# Fitting a nanobody to the helical face of a bacterial toxin

This site on a toxin from Gammaproteobacteria poses a problem of mixed chemistry. Its helices display leucine, isoleucine and phenylalanine beside glutamate and glutamine, so a binder must cover greasy surface without leaving polar groups stripped of water and unpaired.

Target sequence: MYELSEAAAKDIEQILQRSIVDFGLAQTEIYFHSLKTCLELLGENPGMGGGADDIRQGYRRFAHESHVIFYRASEQGILVVRILHKRMDANKHIEK

Starting nanobody (VHH): EVQLVESGGGLVQAGGSLRLSCVASGITLSEHSLAWYRQPPGNERDWVATIFEQFLLYADSVKGRFTVSRDNAKNTLYLQMNSLEPEDTATYYCWDNDAEIWGQGTLVTVSS

A model of the two together, with the target as the first chain:
């Protein structure tokens, strides 16, 4: 299973708000459902993403559509640290 | 027949408050993605607020002033509008994304 950090939860809210503005509610629902399915799969398979030790030791990353999910393993699956747009510099937005 | 009917619009002075209602018939709103949109005079219809899953989402221009909510017992979507500004003047529409229907609209006029 997966848990969201406070920062990751805010990332999702901002993603959804921007998506509604840019693409409308219907497309936003499709994207959110796809994202949720992806997060659930990562929670079941924490090793599925690539390493992100260049950002912080123990972190992993997984690309989903236009975003990159940054997470770490936890006792119950994963903790999602951030969800950032592919064009963002993860080093500037993820605290070490 | 499925219908959405908005009400609660009117003339209000800047700084005032209004609560809009959108009553549904023929469908149950409790499981639907619902939204408010507004169309200012001479402009396109703009998104205002949405109930979607566990999320209450707002356009930046209304965040902190408007609150969207749903009363399942009354099958009604609400928009509480506080600290109204003349720029909020528009016809407000209820949208049910699952049923893909619009309401008829309710006019809000905010005077300075």
């Amino acid at each position: 299973m997966y848990e969201l950090s406070e920062a990751a939860a805010k990332d999702i809210e901002q993603i959804l708000q921007r998506s509604i503005v840019d693409f409308g509610l219907a497309q936003t629902e499709i994207y959110f459902h796809s994202l949720k399915t992806c997060l659930e799969l990562l929670g079941e398979n924490p090793g599925m993403g690539g390493g992100a030790d260049d950002i912080r030791q123990g972190y992993r990353r997984f690309a989903h559509e236009s975003h990159v999910i940054f997470y770490r393993a936890s006792e119950q699956g994963i903790l999602v640290v951030r969800i950032l747009h592919k064009r963002m510099d993860a080093n500037k937005h993820i605290e070490k | 027949e499925v219908q959405l009917v908005e009400s609660g619009g009117g003339l209000v002075q800047a700084g005032g408050s209004l609560r809009l209602s959108c009553v549904a018939s023929g469908i149950t709103l409790s499981e639907h993605s619902l939204a408010w949109y507004r169309q200012p005079p001479g402009n396109e219809r703009d998104w205002v607020a949405t109930i979607f899953e566990q999320f209450l989402l707002y356009a930046d221009s209304v965040k902190g002033r408007f609150t969207v909510s749903r009363d399942n017992a009354k099958n009604t979507l609400y928009l509480q509008m506080n600290s109204l500004e003349p720029e909020d003047t528009a016809t407000y529409y209820c949208w049910d994304n699952d049923a893909e229907i619009w309401g008829q609209g309710t006019l809000v006029t905010v005077s300075s």

All structures and binding effects described here were computed, not measured. Numbering runs sequentially along each chain and follows no antibody scheme.

The starting design was the first lead. Its second binding loop, CDR2, laid Phe52, Phe55 and Leu57 across a target patch including Leu16, Ile20 and Phe32, while its Ser33, in CDR1, hydrogen-bonded to target Glu29.

## Round 1: Ser33Tyr, Ala35Trp, Thr50Tyr

These mutations were computed to give far weaker binding than the starting design. Binder Ser33 had bonded to target Glu29, Ala35 had grazed target Leu25, and Thr50 had rested against target Ile20 and Leu25. Three large rings may have overfilled this space, but no reliable pose emerged to show it.

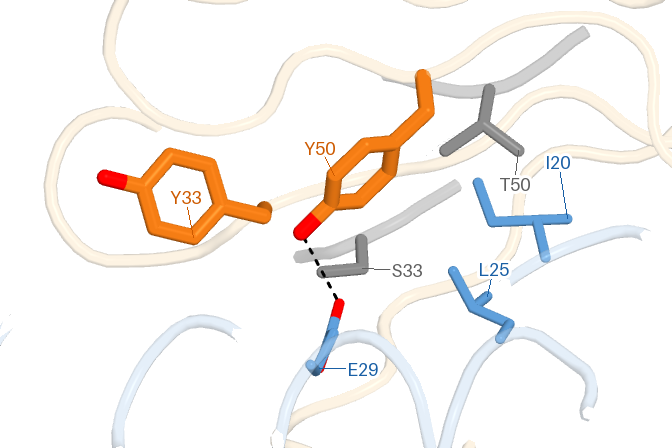
Ser33Tyr and Thr50Tyr near target Ile20, Leu25 and Glu29, with old side chains gray, new ones orange and target residues blue. Here and below, any dashes link polar atoms that lie close in one sampled model; a bond that most other predictions lack is treated as absent in the text.

## Round 2: Thr50Ser, Phe52Tyr

This pair left the binder's predicted hold much looser than the current lead's. Serine removed a methyl group beside target Ile20 and Leu25, while tyrosine added a hydroxyl to a ring that had met target Leu16, Glu29 and Phe32. Greater polarity may have suited this patch poorly, though the new contacts were uncertain.

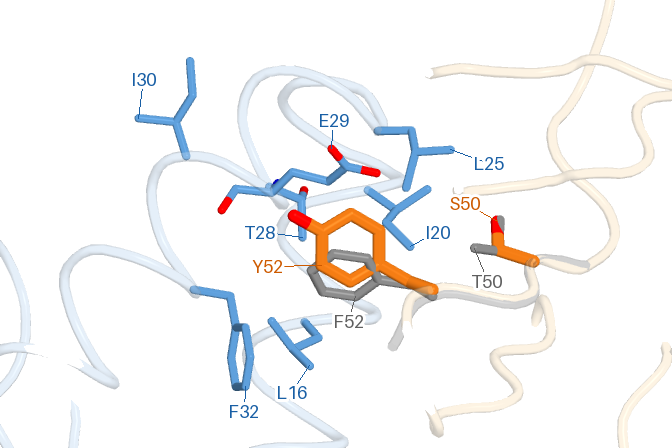
Phe52Tyr and Thr50Ser, overlaid on the earlier pose, near target Leu16, Ile20, Leu25, Glu29 and Phe32.

## Round 3: Ser33Arg, Ala35Gly, Phe55Tyr

With these mutations, the binder was expected to bind far less avidly. Its Phe55 had nestled among target Ile12, Glu13, Leu16 and Phe32, where a hydroxyl might be costly to bury. Arginine could in principle pair with target Glu29, but the variant could not be placed reliably.

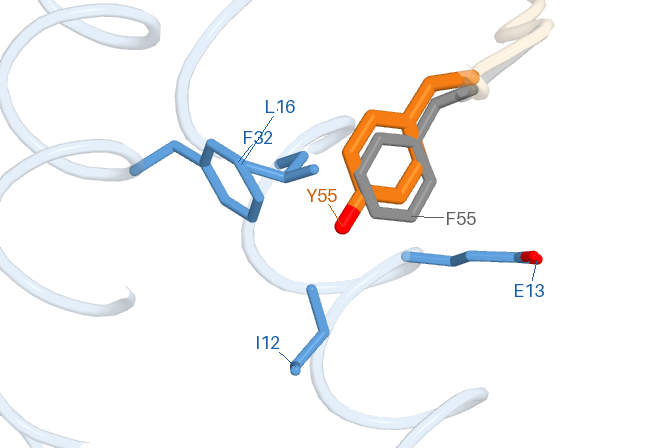
Phe55Tyr, overlaid on the earlier pose, among target Ile12, Glu13, Leu16 and Phe32.

## Round 4: Ser33Lys, Ala35Tyr

These two mutations greatly hindered predicted binding. Binder Lys33 formed a salt bridge with target Glu29, and Tyr35 hydrogen-bonded to that glutamate while touching target Leu25. Despite further new contacts, binder Trp47 lost target Gln17 and Val21, and Thr50 lost target Ile20. The longer side chains may have made attractive local bonds at the cost of the wider fit.

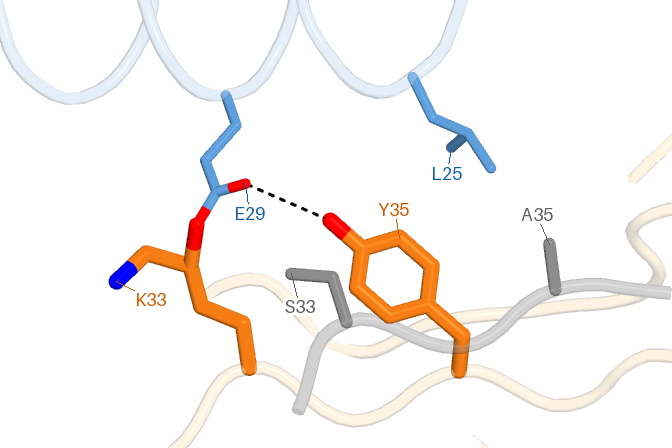
Ser33Lys and Ala35Tyr beside target Leu25 and Glu29.

## Round 5: Glu53Tyr, Phe55Thr, Asn97Arg

In modelled binding, this trio was a large step backward. Binder Glu53 and Phe55 had shared target Phe32, and Asn97, in CDR3, had leaned on target Leu25. Losing the broad Phe55 ring was a plausible cause, but no dependable structure was available to check it.

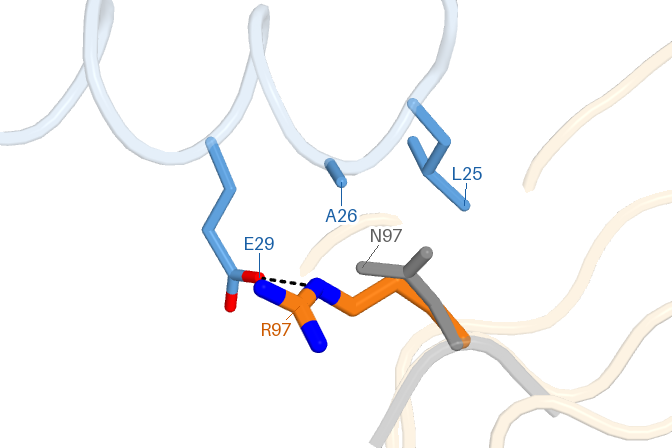
Asn97Arg near target Leu25, Ala26 and Glu29.

## Round 6: Ser33Lys, Phe52Lys, Tyr58Thr

On evaluation, this variant was predicted to bind much more weakly than the current lead. Its placement was unresolved. Binder Tyr58 had bonded to target Gln17 through backbone atoms, which threonine also has, so a likelier liability was the charge at position 52, where a ring had covered target Leu16 and Phe32.

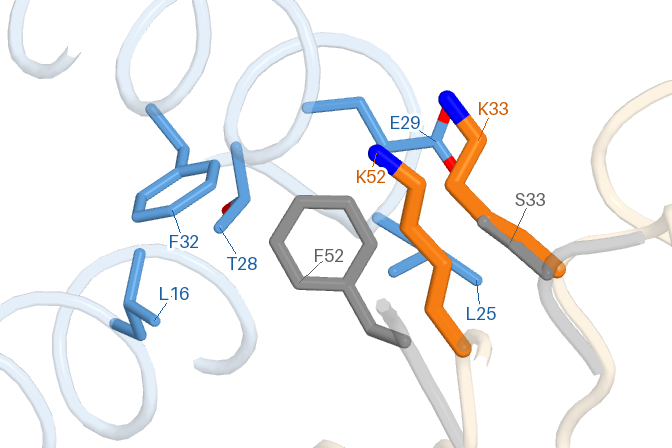
Phe52Lys and Ser33Lys, overlaid on the earlier pose, near target Leu16, Glu29 and Phe32.

## Round 7: Phe52Tyr, Glu53Phe, Leu57Met

Far weaker binding was computed for these three CDR2 mutations. Binder positions 52 and 53 had both touched target Phe32, and Leu57 had covered target Leu16 and Ile20. The variant added aromatic bulk and a more flexible chain, but without a trustworthy pose, contacts could not explain the loss.

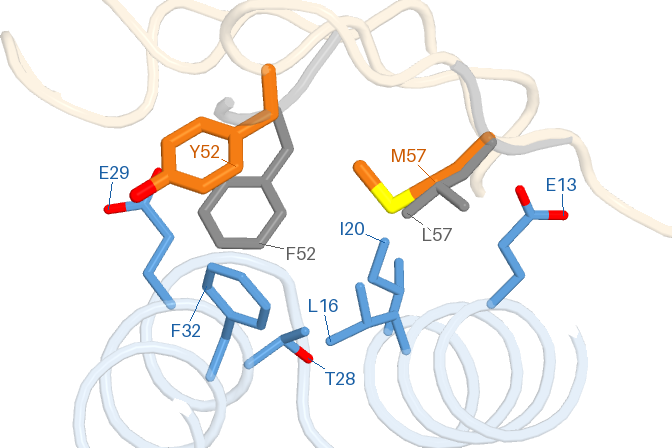
Phe52Tyr and Leu57Met, overlaid on the earlier pose, near target Leu16, Ile20, Glu29 and Phe32.

## Round 8: Phe52Val, Asn97Gly

Together, these mutations left the modelled grip far looser. Binder Val52 kept target Phe32 but no longer reached Leu16 or Glu29, and Gly97 gave up target Leu25. Binder Glu53 gained a salt bridge to target Lys36, yet the framework residues Trp47 and Asp60 both let go of target Gln17. Trimming both side chains may have removed too much support.

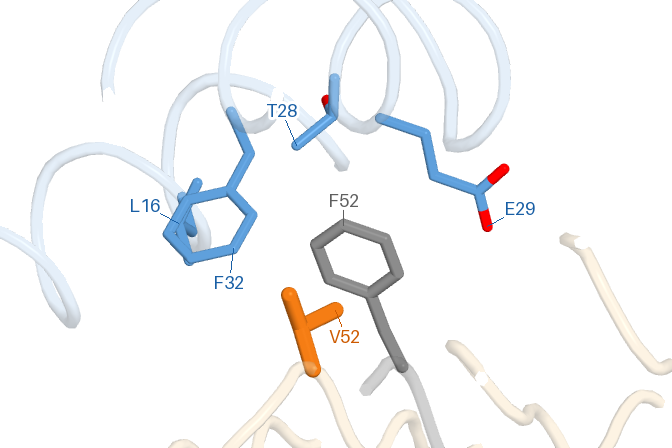
Phe52Val near target Leu16, Thr28, Glu29 and Phe32.

## Round 9: Phe52Leu, Glu53Val, Trp95Phe

The binder with these mutations was expected to bind more avidly, and it became the current lead. Its Leu52 retained target Leu16 and Glu29, while Val53 met target Phe32 without glutamate's charge. In CDR3, Phe95 settled against target Leu25, which tryptophan had only brushed. Binder Leu57 gained contact with target Gln17 as Asp60 lost its hydrogen bond there. Smaller nonpolar side chains may have seated better, although no single mutation could be credited.

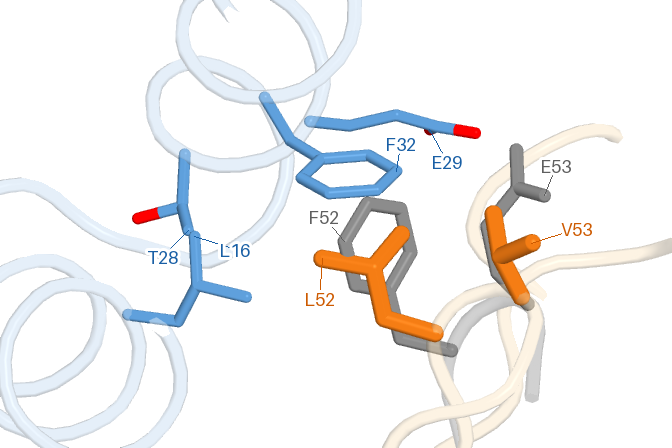
Phe52Leu and Glu53Val near target Leu16, Thr28, Glu29 and Phe32.

## Round 10: Leu52Lys, Phe55Val

For the new lead, this pair severely hindered predicted binding. Binder Leu52 and Phe55 had both covered target Leu16. Charging one and shrinking the other probably eroded that hydrophobic contact, though no credible complex was obtained.

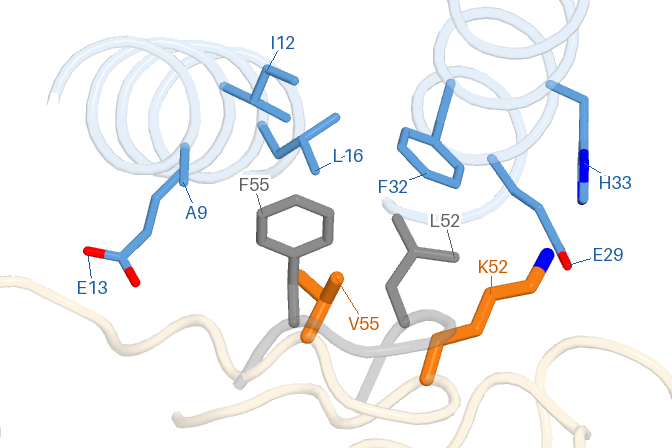
Phe55Val and Leu52Lys, overlaid on the earlier pose, near target Ile12, Leu16, Glu29 and Phe32.

## Round 11: Ser33Lys, Phe95Asp

In computed binding, these mutations were a step backward. Binder Lys33 again made a salt bridge with target Glu29, but Asp95 abandoned target Leu25 and found no stable partner. Binder Thr50 also lost target Ile20 and Leu25, and Asn97 lost a hydrogen bond to target Glu29. The ion pair apparently could not repay these losses.

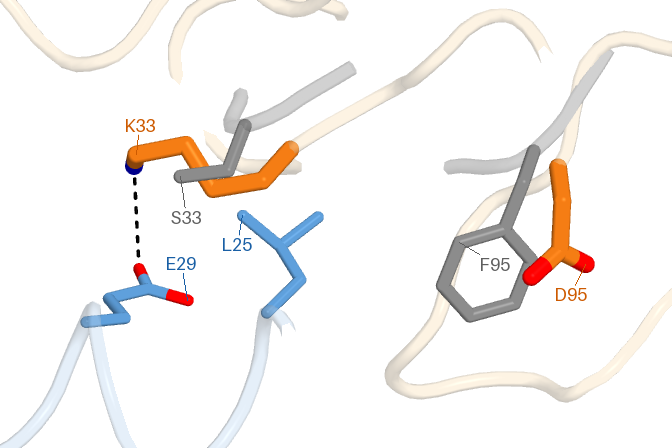
Ser33Lys and Phe95Asp beside target Leu25 and Glu29.

## Round 12: Ser33Pro, Leu57Ile, Tyr58Asp

This variant was predicted to bind far more weakly than the current lead. Binder Pro33 touched target Glu29 but had no hydroxyl to bond with it. Ile57 kept target Leu16 and Gln17 while losing Glu13 and Ile20, and Asp58 lost the backbone bond to target Gln17. A restored bond from binder Asp60 to that glutamine seemingly fell short of compensating.

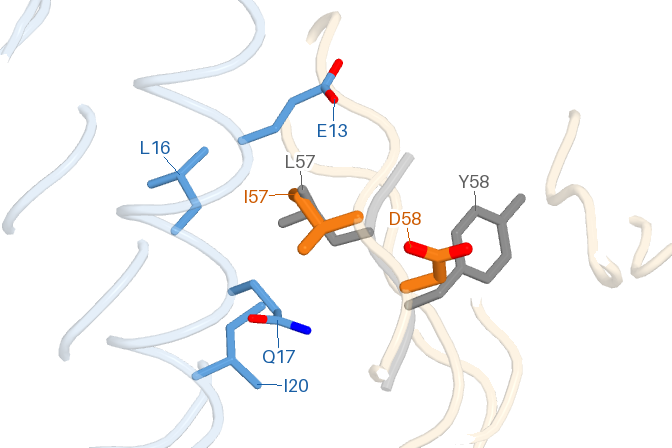
Leu57Ile and Tyr58Asp near target Glu13, Leu16, Gln17 and Ile20.

## Round 13: Ser33Asn, Leu52Tyr, Gln54Val

The computed result for this set was much weaker binding. Binder Ser33 and Leu52 had both contacted target Glu29, whereas Gln54 had only skimmed target Phe32. Larger side chains may have crowded the glutamate, but the pose was too uncertain to tell.

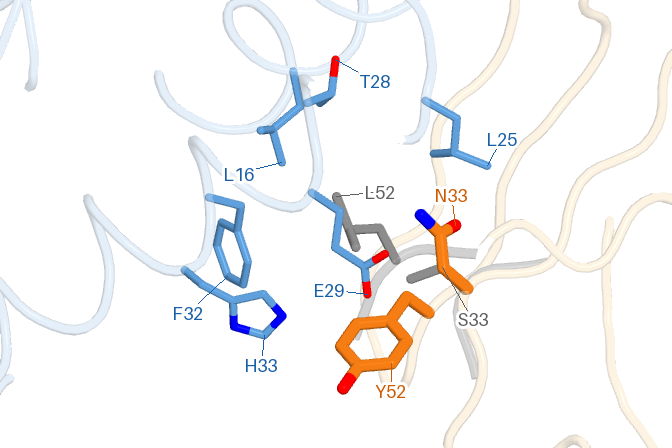
Leu52Tyr and Ser33Asn, overlaid on the earlier pose, near target Leu16, Leu25, Glu29 and Phe32.

## Round 14: Leu52Ile, Gln54Trp, Leu57Ile

These mutations left the predicted hold looser. Binder Ile52 traded target Leu16 and Glu29 for Leu25 and Phe32, Trp54 scarcely reached target Tyr2 and Leu4, and Ile57 kept leucine's partners. Isoleucine branches closer to the backbone than leucine and may have fitted less comfortably, but the contacts did not clearly explain the decline.

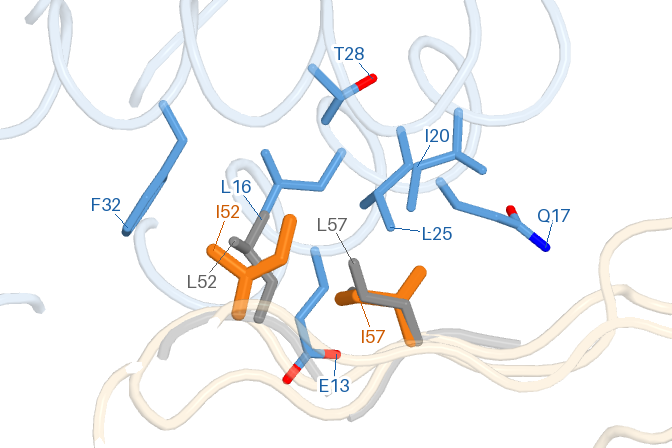
Leu57Ile and Leu52Ile near target Leu16, Gln17, Ile20, Leu25 and Phe32.

## Round 15: Val53Ala, Phe95Tyr

With this pair, the binder was expected to bind more avidly than the current lead, and both mutations were carried forward. Binder Ala53 still touched target Phe32, and Tyr95 still lay against target Leu25. Binder Leu52 now met target Phe32 in place of Leu16 and Glu29, and Thr50 lost target Leu25. No hydrogen bond from the new hydroxyl to the target appeared, and the contacts left the gain unexplained.

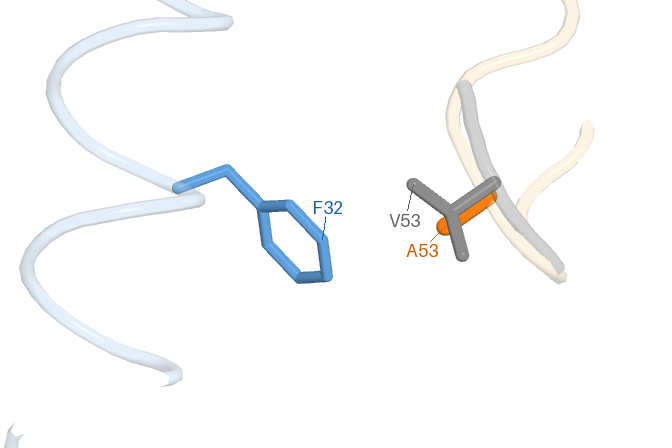
Val53Ala beside target Phe32.

## Round 16: Leu52Tyr, Ala53Tyr, Asp98Asn

These mutations strongly hindered modelled binding. Both tyrosines touched target Phe32, Tyr52 hydrogen-bonded to the backbone of target Glu29, and Asn98 removed a negative charge near that glutamate. Against these apparent benefits, binder Thr50 lost target Ile20. Two adjacent rings may have displaced the loop, though the contacts hardly accounted for so large a drop.

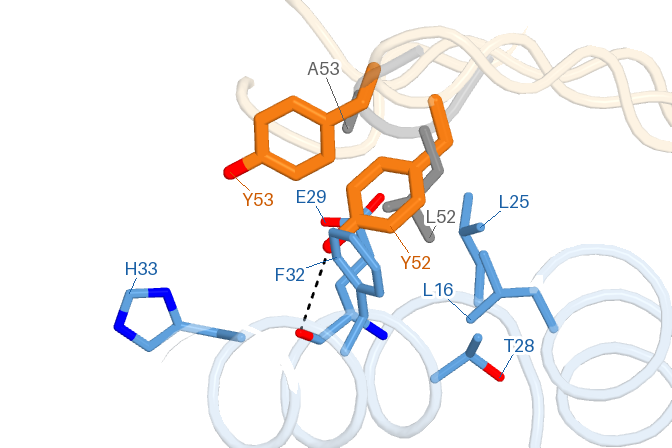
Leu52Tyr and Ala53Tyr near target Leu16, Glu29 and Phe32.

## The resulting design

The best design came from round 15 and carried Phe52Leu, Glu53Ala and Trp95Tyr relative to the start. It was predicted to bind far better than the starting nanobody, with a confidently modelled interface.

Final sequence: EVQLVESGGGLVQAGGSLRLSCVASGITLSEHSLAWYRQPPGNERDWVATILAQFLLYADSVKGRFTVSRDNAKNTLYLQMNSLEPEDTATYYCYDNDAEIWGQGTLVTVSS

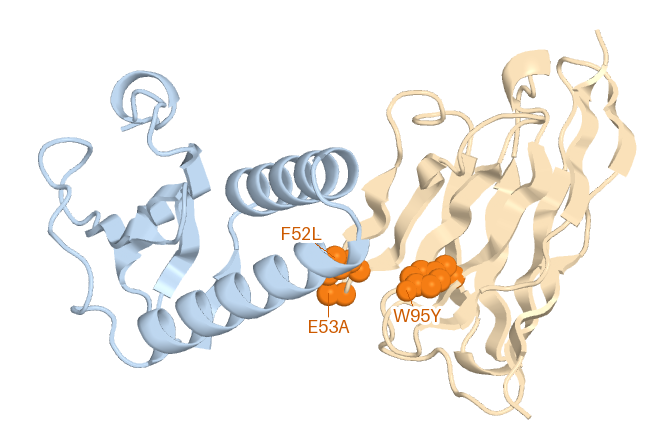
The final complex, with the target pale blue, the binder pale orange and the side chains changed from the start as orange spheres.

## What this target wants from a binder

The predictions favor a hydrophobic center of moderate bulk. Binder Phe55 covers target Ala9, Ile12, Glu13, Leu16 and Phe32, while binder Trp47, Thr50 and Leu57 gather around target Ile20. The preferred combination puts leucine at binder position 52 and a small nonpolar residue at 53 against target Phe32, with a single aromatic ring at 95 against target Leu25. Polar anchors complete the fit: binder Ser33 and Asn97 bond to target Glu29, and binder Asp60 and the Tyr58 backbone bond to target Gln17.

The predictions disfavored every variant that replaced binder Ser33, Phe55 or Leu57, put tyrosine or lysine at 52, or put an aromatic ring at 53. Because mutations always came in groups, these are trends and not isolated effects. New salt bridges and hydrogen bonds repeatedly accompanied weaker predicted binding, so each should be weighed against the packing lost elsewhere.